# Fitting an antibody to the surface of an acyl-CoA thioesterase

A lysine reaches out from a loop near the start of this acyl-CoA thioesterase from Bacteroidota. It offers a binder both a greasy stem to lean on and a positive tip to pair with. Here the binder is an antibody Fv, and each variant is made from the best design so far, the current lead, and compared with it. None of these antibodies has been made or tested, so every structure and binding effect is a prediction.

The target sequence: MDIDLSTFKFSFPIQMRWSDMDPLGHANNGIYVTYFEIARGKYMIEACPNWNWEKDMFLIASVTVDFHRELLLTAEDAKVHIRTSDIGNKSFVLDYVITSVKNGETIIHASGNTTQIMFDMKSRKTIKIPNWVRASLIDFDNVVTDVS

The starting antibody: VH: EVQLQESGPSLVKPSQTLSLTCSVTGDSLTTGRSSWIRKFPGNKLEYMGYILSFGNTFYHPSLKSRISITRDTSKNQYYLQLNSVTTEDTATYYCARRGGEYWGQGTSVTVSS VL: DIVLTQSPATLSVTPGDSVSLSCRASQSVLELLHWYQQKSHESPRLLIKYTNQLMSGIPSRFSGSGSGTDFTLSINSVETEDFGMYFCQQVLGDPKTFGGGTKLEIK

In silico complex, binder last:
Amino acid sequence: MDIDLSTFKFSFPIQMRWSDMDPLGHANNGIYVTYFEIARGKYMIEACPNWNWEKDMFLIASVTVDFHRELLLTAEDAKVHIRTSDIGNKSFVLDYVITSVKNGETIIHASGNTTQIMFDMKSRKTIKIPNWVRASLIDFDNVVTDVS
Amino acid sequence: EVQLQESGPSLVKPSQTLSLTCSVTGDSLTTGRSSWIRKFPGNKLEYMGYILSFGNTFYHPSLKSRISITRDTSKNQYYLQLNSVTTEDTATYYCARRGGEYWGQGTSVTVSS
Amino acid sequence: DIVLTQSPATLSVTPGDSVSLSCRASQSVLELLHWYQQKSHESPRLLIKYTNQLMSGIPSRFSGSGSGTDFTLSINSVETEDFGMYFCQQVLGDPKTFGGGTKLEIK
Repeated sequence: MDIDLSTFKFSFPIQMRWSDMDPLGHANNGIYVTYFEIARGKYMIEACPNWNWEKDMFLIASVTVDFHRELLLTAEDAKVHIRTSDIGNKSFVLDYVITSVKNGETIIHASGNTTQIMFDMKSRKTIKIPNWVRASLIDFDNVVTDVS
Repeated sequence: EVQLQESGPSLVKPSQTLSLTCSVTGDSLTTGRSSWIRKFPGNKLEYMGYILSFGNTFYHPSLKSRISITRDTSKNQYYLQLNSVTTEDTATYYCARRGGEYWGQGTSVTVSS
Repeated sequence: DIVLTQSPATLSVTPGDSVSLSCRASQSVLELLHWYQQKSHESPRLLIKYTNQLMSGIPSRFSGSGSGTDFTLSINSVETEDFGMYFCQQVLGDPKTFGGGTKLEIK
């Protein structure tokens, strides 16, 4: 795995709770997906300024999580980093990295990705990524695409 | 009614640090990106960098070693610090928000001994 | 860096004339190009984003077109309030860059 955090413009702090932890004091494996989801909600608003969750929607087609180091409740400065790494016709891929800081050094706890498929709530169908969404994501994360 | 206002010194000596403040009303710094842009004599514009709503920053590569953009959300202000200035940093400095939808009126800064 | 070349540098016109301002990019920027107006002693104003999306409150006499490397800002029937500087900005690559500007002046 080759993670370069300098390519991630967006990060969002993780609000860890005692209830997120397993009996060993480590964040439950499943809670990382929840951390991704919370941060993704903020990411869309930041990356796409006209994004409105009441009108704009996507479905999640896939989720992957790779666990690197266990995350403790006592971790300092825990964050989720998100970038758009690929944009297709109806779908786009978000990459995630979960970090904390220890002794001034960044610790990588988890990484993963999700695939979002654009969805129209009125017609209840998957749709092409609207041009304004596509342009906003490319602008925000400098995504290189072959455009036709 | 979103309003941005730059403030700071109009004259700075070479090798000193330029510090500017952008005061924002009618909009919260907890949403949208906050940018600094400058216009040189001769009408050349340069996008200096920005800070995101959650504190992440992006800086123009040529400025990265000497630029800092920070904010104070409780005061609804964000700041530019440019270290080790030279006469080539003489410009009108603008704060801008939401990708250029809102601009301050600009503040003229001269770097001269 | 992606270089944007605006032409002409100066355009002298009479109110009522229709004009076109050119912005040429050193490489394709897709449709990721913005246009700004800056009048004397004022801050820049975003007119058009992403080639052809007119900002709210901007008169319909302004329009944008182009793609890839060649972009045009058109002003149909210039009004006295339109004189000033016009800048293009590409937002595909980092660093984001501006063109050198076109001065629209009365003559």

Residues are numbered sequentially along each chain, without an antibody numbering scheme. The lysine is target K9, and the site extends to the neighbouring strand, target E46 on one helix and target D139 on another.

## The rim and the surroundings of target K9

What happens when heavy-chain F58Y is paired with light-chain L30D? The variant is predicted to bind worse than the starting design. Heavy-chain F58 rests against target K9, and light-chain L30 against target V147. The edits add a hydroxyl to the first contact and a charge to the second, either of which may be costly to shield from water. The variant has no reliable placement on the target, so its own contacts are unknown.

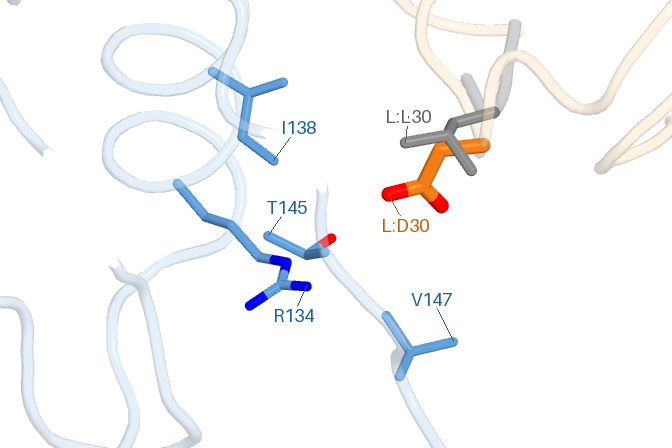
Light-chain L30D is shown with the old side chain gray, the new one orange, and target R134, I138, T145 and V147 blue. Here and below, any dashes link polar atoms that lie close in one sampled model; the description keeps to bonds found in a majority of the models.

How do heavy-chain S53T and N56Q fare together? Predicted binding is far worse. In the current lead, heavy-chain S53 hydrogen bonds to target E46, while heavy-chain N56 lies against target K9 and hydrogen bonds to target S11. Each edit adds only a carbon, which might upset a close fit, but the new arrangement is too uncertain to tell.

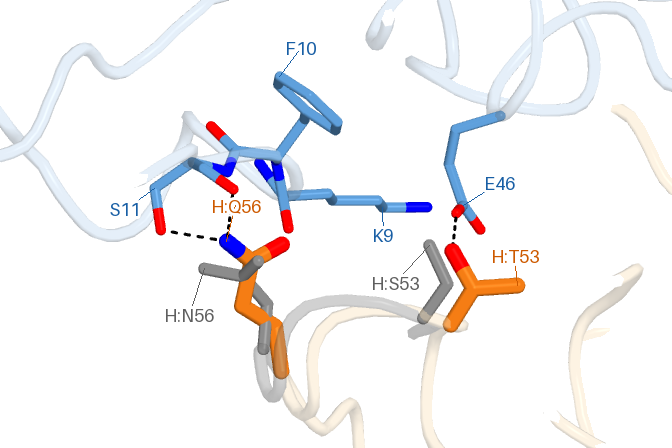
Heavy-chain S53T and N56Q appear beside target K9, F10, S11 and E46.

What about heavy-chain L52F with F58V? This pair is predicted to bind worse, with no dependable picture of the complex. Heavy-chain L52 nestles among target K9, E46 and F140, where a rigid ring may be too bulky. Valine at heavy-chain position 58 may also fall short of target K9.

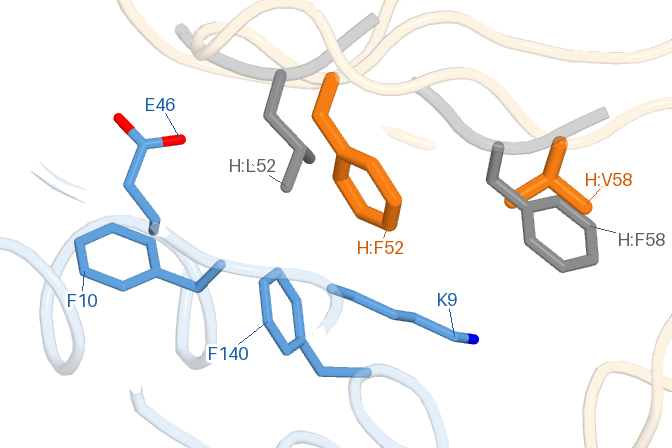
Heavy-chain L52F and F58V are drawn with target K9, F10, E46 and F140.

Does combining heavy-chain Y50R with light-chain L32D change things? It is predicted to bind far worse, so the starting design remains the current lead. Heavy-chain Y50 hydrogen bonds to target K9, and light-chain L32 covers target A135 and I138. The new contacts are unresolved, but repulsion is plausible on both sides: arginine near target K9, and aspartate near target D139.

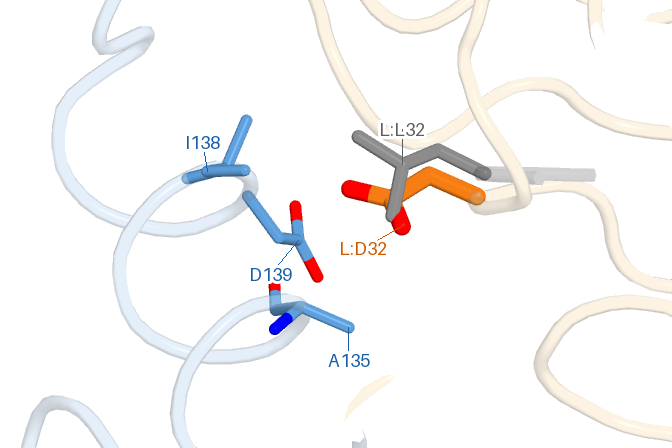
Light-chain L32D is overlaid on the earlier pose near target A135, I138 and D139.

## The helices carrying target D139 and E46

What comes of light-chain L92I and K96R? The variant is predicted to bind far better and becomes the current lead, carrying both edits forward. Light-chain L92 only grazes target I138 and N142, whereas isoleucine sits against I138 and makes a backbone hydrogen bond with N142. Light-chain L32 also gains contact with target D139.

At light-chain position 96, arginine keeps lysine's salt bridge to target D139 and its hydrogen bond to that residue's backbone. It loses the hydrogen bond to target N142 and stays close to the like charge of target K9. A snugger fit along the helix may explain the gain, though neither edit can be credited alone.

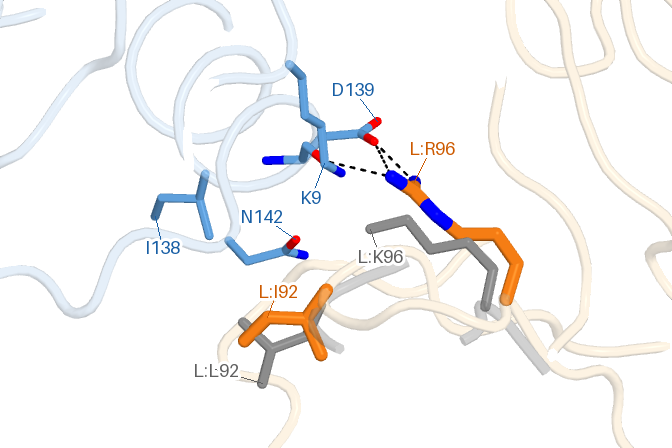
Light-chain L92I and K96R are shown with target K9, I138, D139 and N142.

How does the current lead respond to heavy-chain L52H plus light-chain Y50V? The result is predicted to bind far worse, and its position on the target is unclear. Histidine brings a polar ring to the spot beside target K9, E46 and F140. Light-chain Y50 lies across target A135 and D139 and hydrogen bonds to the latter, a bond valine's side chain cannot make. Either change could be responsible.

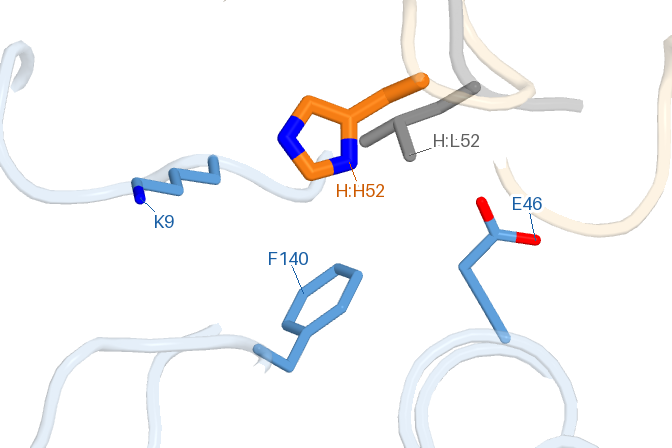
Heavy-chain L52H appears among target K9, E46 and F140.

What does heavy-chain G99Q do alone? Predicted binding stays about the same, and the edit is not kept. Glycine has no consistent target contact, while glutamine hydrogen bonds to target D139. Pinning down a flexible side chain may cost as much as the bond returns.

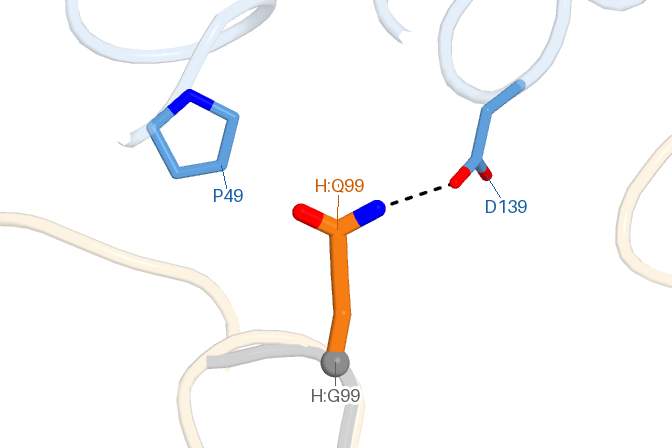
Heavy-chain G99Q is drawn with target P49 and D139.

What if heavy-chain F54R accompanies light-chain V91H? The prediction is for far worse binding. Heavy-chain F54 leans on target F10, and light-chain V91 on target D139. Arginine may be a poor partner for the aromatic patch, and histidine may crowd the helix, but there is no trustworthy structure to confirm either idea.

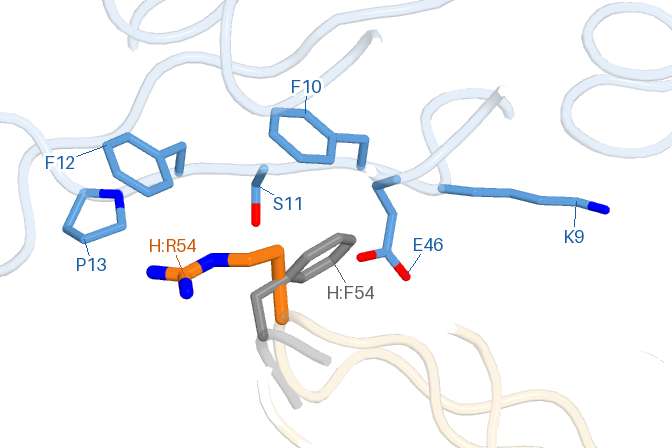
Heavy-chain F54R is laid onto the earlier pose beside target K9 through P13 and E46.

Where do heavy-chain R33G and light-chain R96G take the design? It is predicted to bind far worse, without a settled orientation. Both arginines form salt bridges with target D139 in the current lead. Glycine removes those charges and may loosen the loops too.

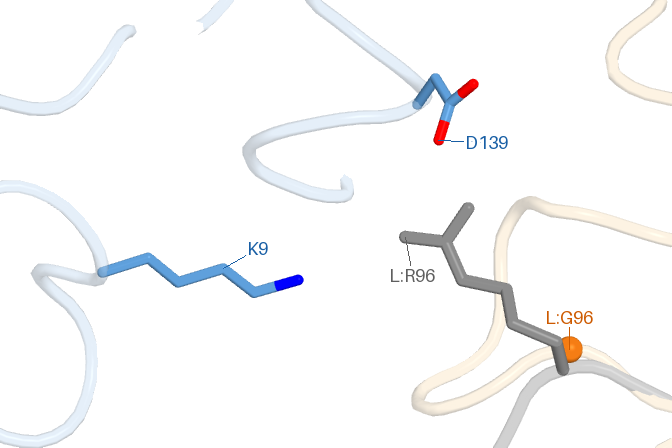
Light-chain R96G is superimposed on the earlier pose with target K9 and D139.

And heavy-chain L52R by itself? This single edit is predicted to bind far worse. Its contacts cannot be assigned, but although arginine could in principle pair with target E46, it would also have target K9 and F140 as neighbours. A compact nonpolar side chain seems to suit this spot, which also fits the paired variants containing phenylalanine and histidine.

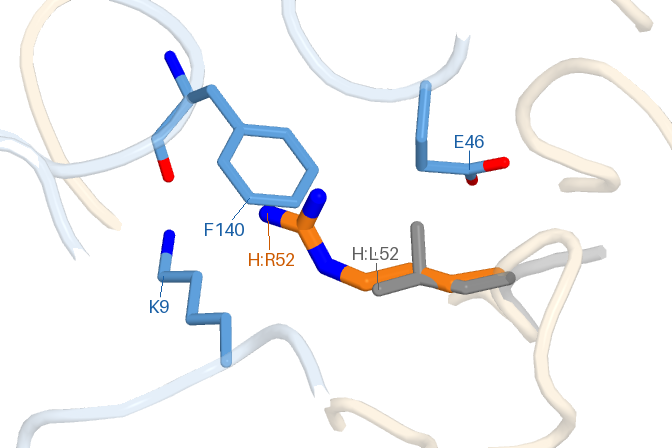
Heavy-chain L52R is placed on the earlier pose among target K9, E46 and F140.

## The aromatic strand and the charged centre

What is the effect of heavy-chain F54Y? The variant is predicted to bind better and takes over as the current lead. Just before the edit, phenylalanine contacts target F10, whereas tyrosine reaches target F10, F12 and K42. Keeping the ring while extending it with a hydroxyl probably lets it cover more of this surface.

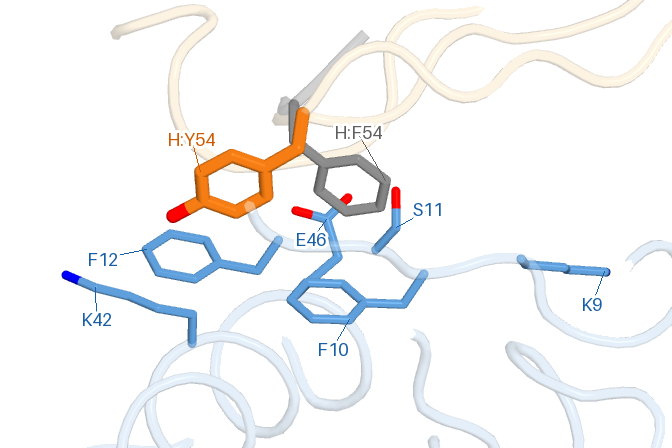
Heavy-chain F54Y is shown with target K9 through F12, K42 and E46.

How about heavy-chain Y50H with light-chain D94N? Together they are predicted to bind far worse. Both original residues engage target K9, the tyrosine by a hydrogen bond and the aspartate by a salt bridge. The new geometry is uncertain, but a shorter ring and a neutral amide may leave the lysine's charge poorly satisfied.

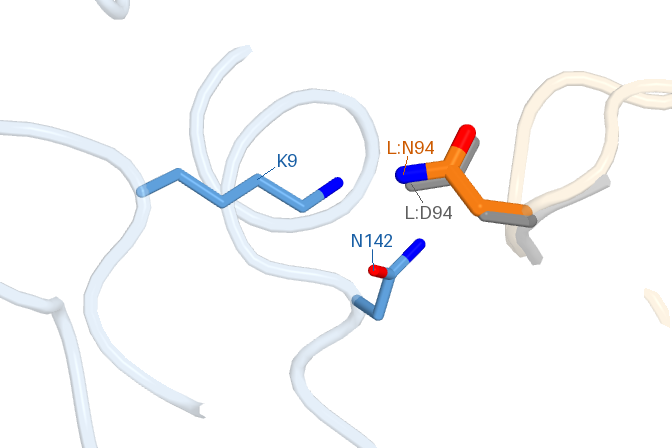
Light-chain D94N is overlaid on the earlier pose near target K9 and N142.

What if light-chain D94N comes with light-chain R96S instead? Far worse binding is predicted, and no clear complex emerges. These edits remove the charges that pair with target K9 and D139, respectively. Serine should relieve any repulsion between the arginine and target K9, but that apparently does not compensate.

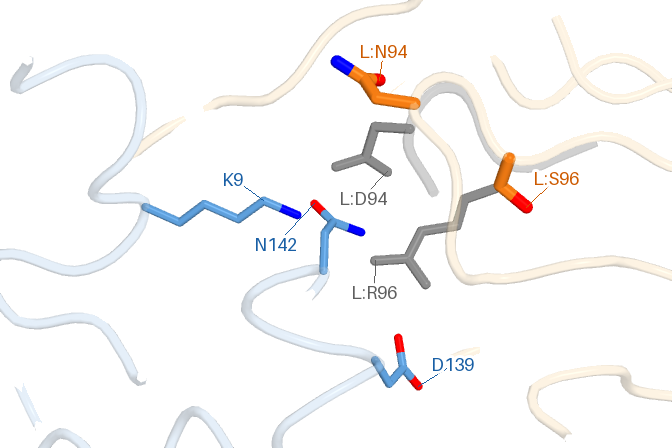
Light-chain D94N and R96S are set on the earlier pose with target K9, D139 and N142.

How do heavy-chain R33I and light-chain R96H compare with the current lead? They are predicted to bind far worse, with contacts too uncertain to describe. Isoleucine is uncharged and histidine is mostly so at neutral pH, so the salt bridges to target D139 are probably lost. As with the glycine pair, the share of each arginine cannot be separated.

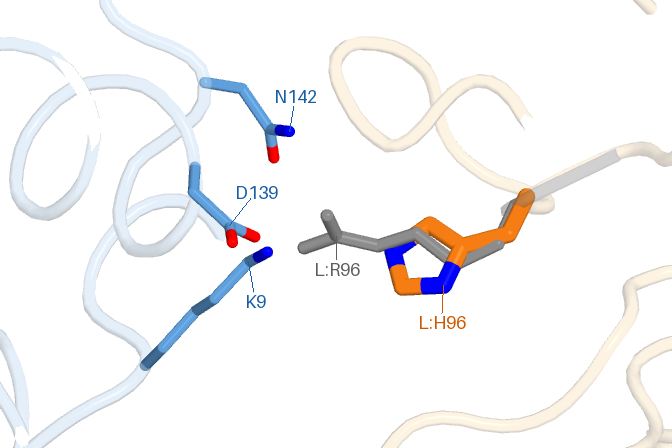
Light-chain R96H is mapped onto the earlier pose beside target K9, D139 and N142.

## The loops at target P49 and F8

Does heavy-chain R98Y make a difference? The variant is predicted to bind about as well as the current lead, which stays in place. The arginine has no lasting target contact and tyrosine merely brushes target P49, so there seems little to lose or gain.

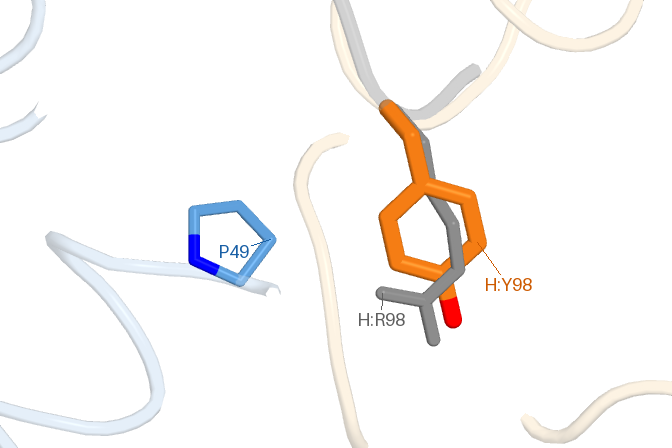
Heavy-chain R98Y appears with target P49.

What follows from heavy-chain N56F together with G99Q? This variant is predicted to bind better, and both edits are kept. At heavy-chain position 56, phenylalanine gives up the hydrogen bond to target S11, stays against K9 and adds contact with F8. Heavy-chain Q99 now rests on target P49, where glycine had no steady partner. Nearby, heavy-chain Y54 gains contact with target S11, and a backbone hydrogen bond to target E46 passes from heavy-chain S53 to G32.

Since G99Q alone changed little, the new ring is a tempting explanation. However, the glutamine now has a different background and a different contact, and N56F is never tried alone, so the gain belongs to the pair.

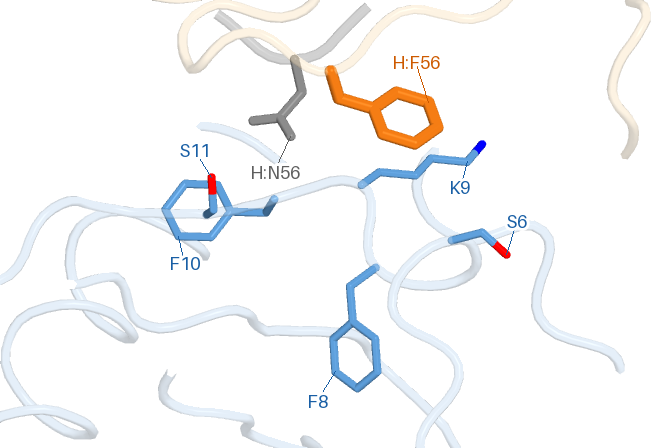
Heavy-chain N56F is drawn with target S6, F8, K9, F10 and S11.

## The whole interface

That last variant is the best overall and is predicted to bind far better than the start, with a confidently modelled interface. It carries heavy-chain F54Y, N56F and G99Q, plus light-chain L92I and K96R.

Its sequence: VH: EVQLQESGPSLVKPSQTLSLTCSVTGDSLTTGRSSWIRKFPGNKLEYMGYILSYGFTFYHPSLKSRISITRDTSKNQYYLQLNSVTTEDTATYYCARRQGEYWGQGTSVTVSS VL: DIVLTQSPATLSVTPGDSVSLSCRASQSVLELLHWYQQKSHESPRLLIKYTNQLMSGIPSRFSGSGSGTDFTLSINSVETEDFGMYFCQQVIGDPRTFGGGTKLEIK

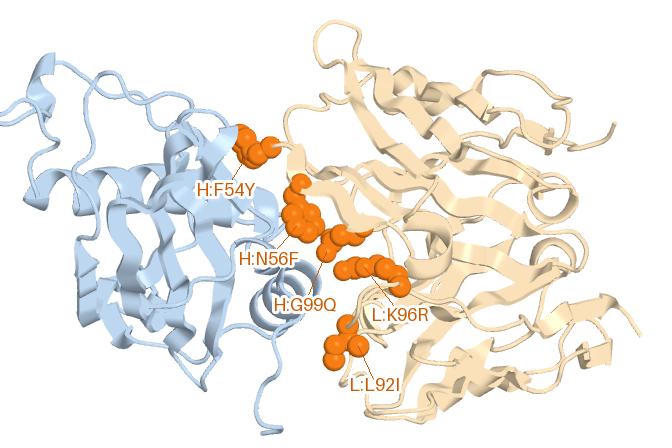
The final complex shows the target in pale blue and the antibody in pale orange, with side chains that differ from the start as orange spheres.

The predictions favor a binder that matches the site's central charges. Target K9 takes a salt bridge from light-chain D94 and a hydrogen bond from heavy-chain Y50. Target D139 pairs with heavy-chain R33 and light-chain R96 and hydrogen bonds to light-chain Y50. Target E46 is met by the small, polar heavy-chain S53.

Around those charges, the favored side chains are a compact leucine at heavy-chain 52, tyrosine at heavy-chain 54, and nonpolar residues at light-chain 32, 91 and 92 along the helix. Phenylalanine at heavy-chain 56 is favored in company with glutamine at 99.

The predictions argue against removing the salt bridges or putting charged or polar bulk into the close nonpolar contacts. Most of that evidence comes from paired edits, and the clearest single warning is against arginine at heavy-chain 52.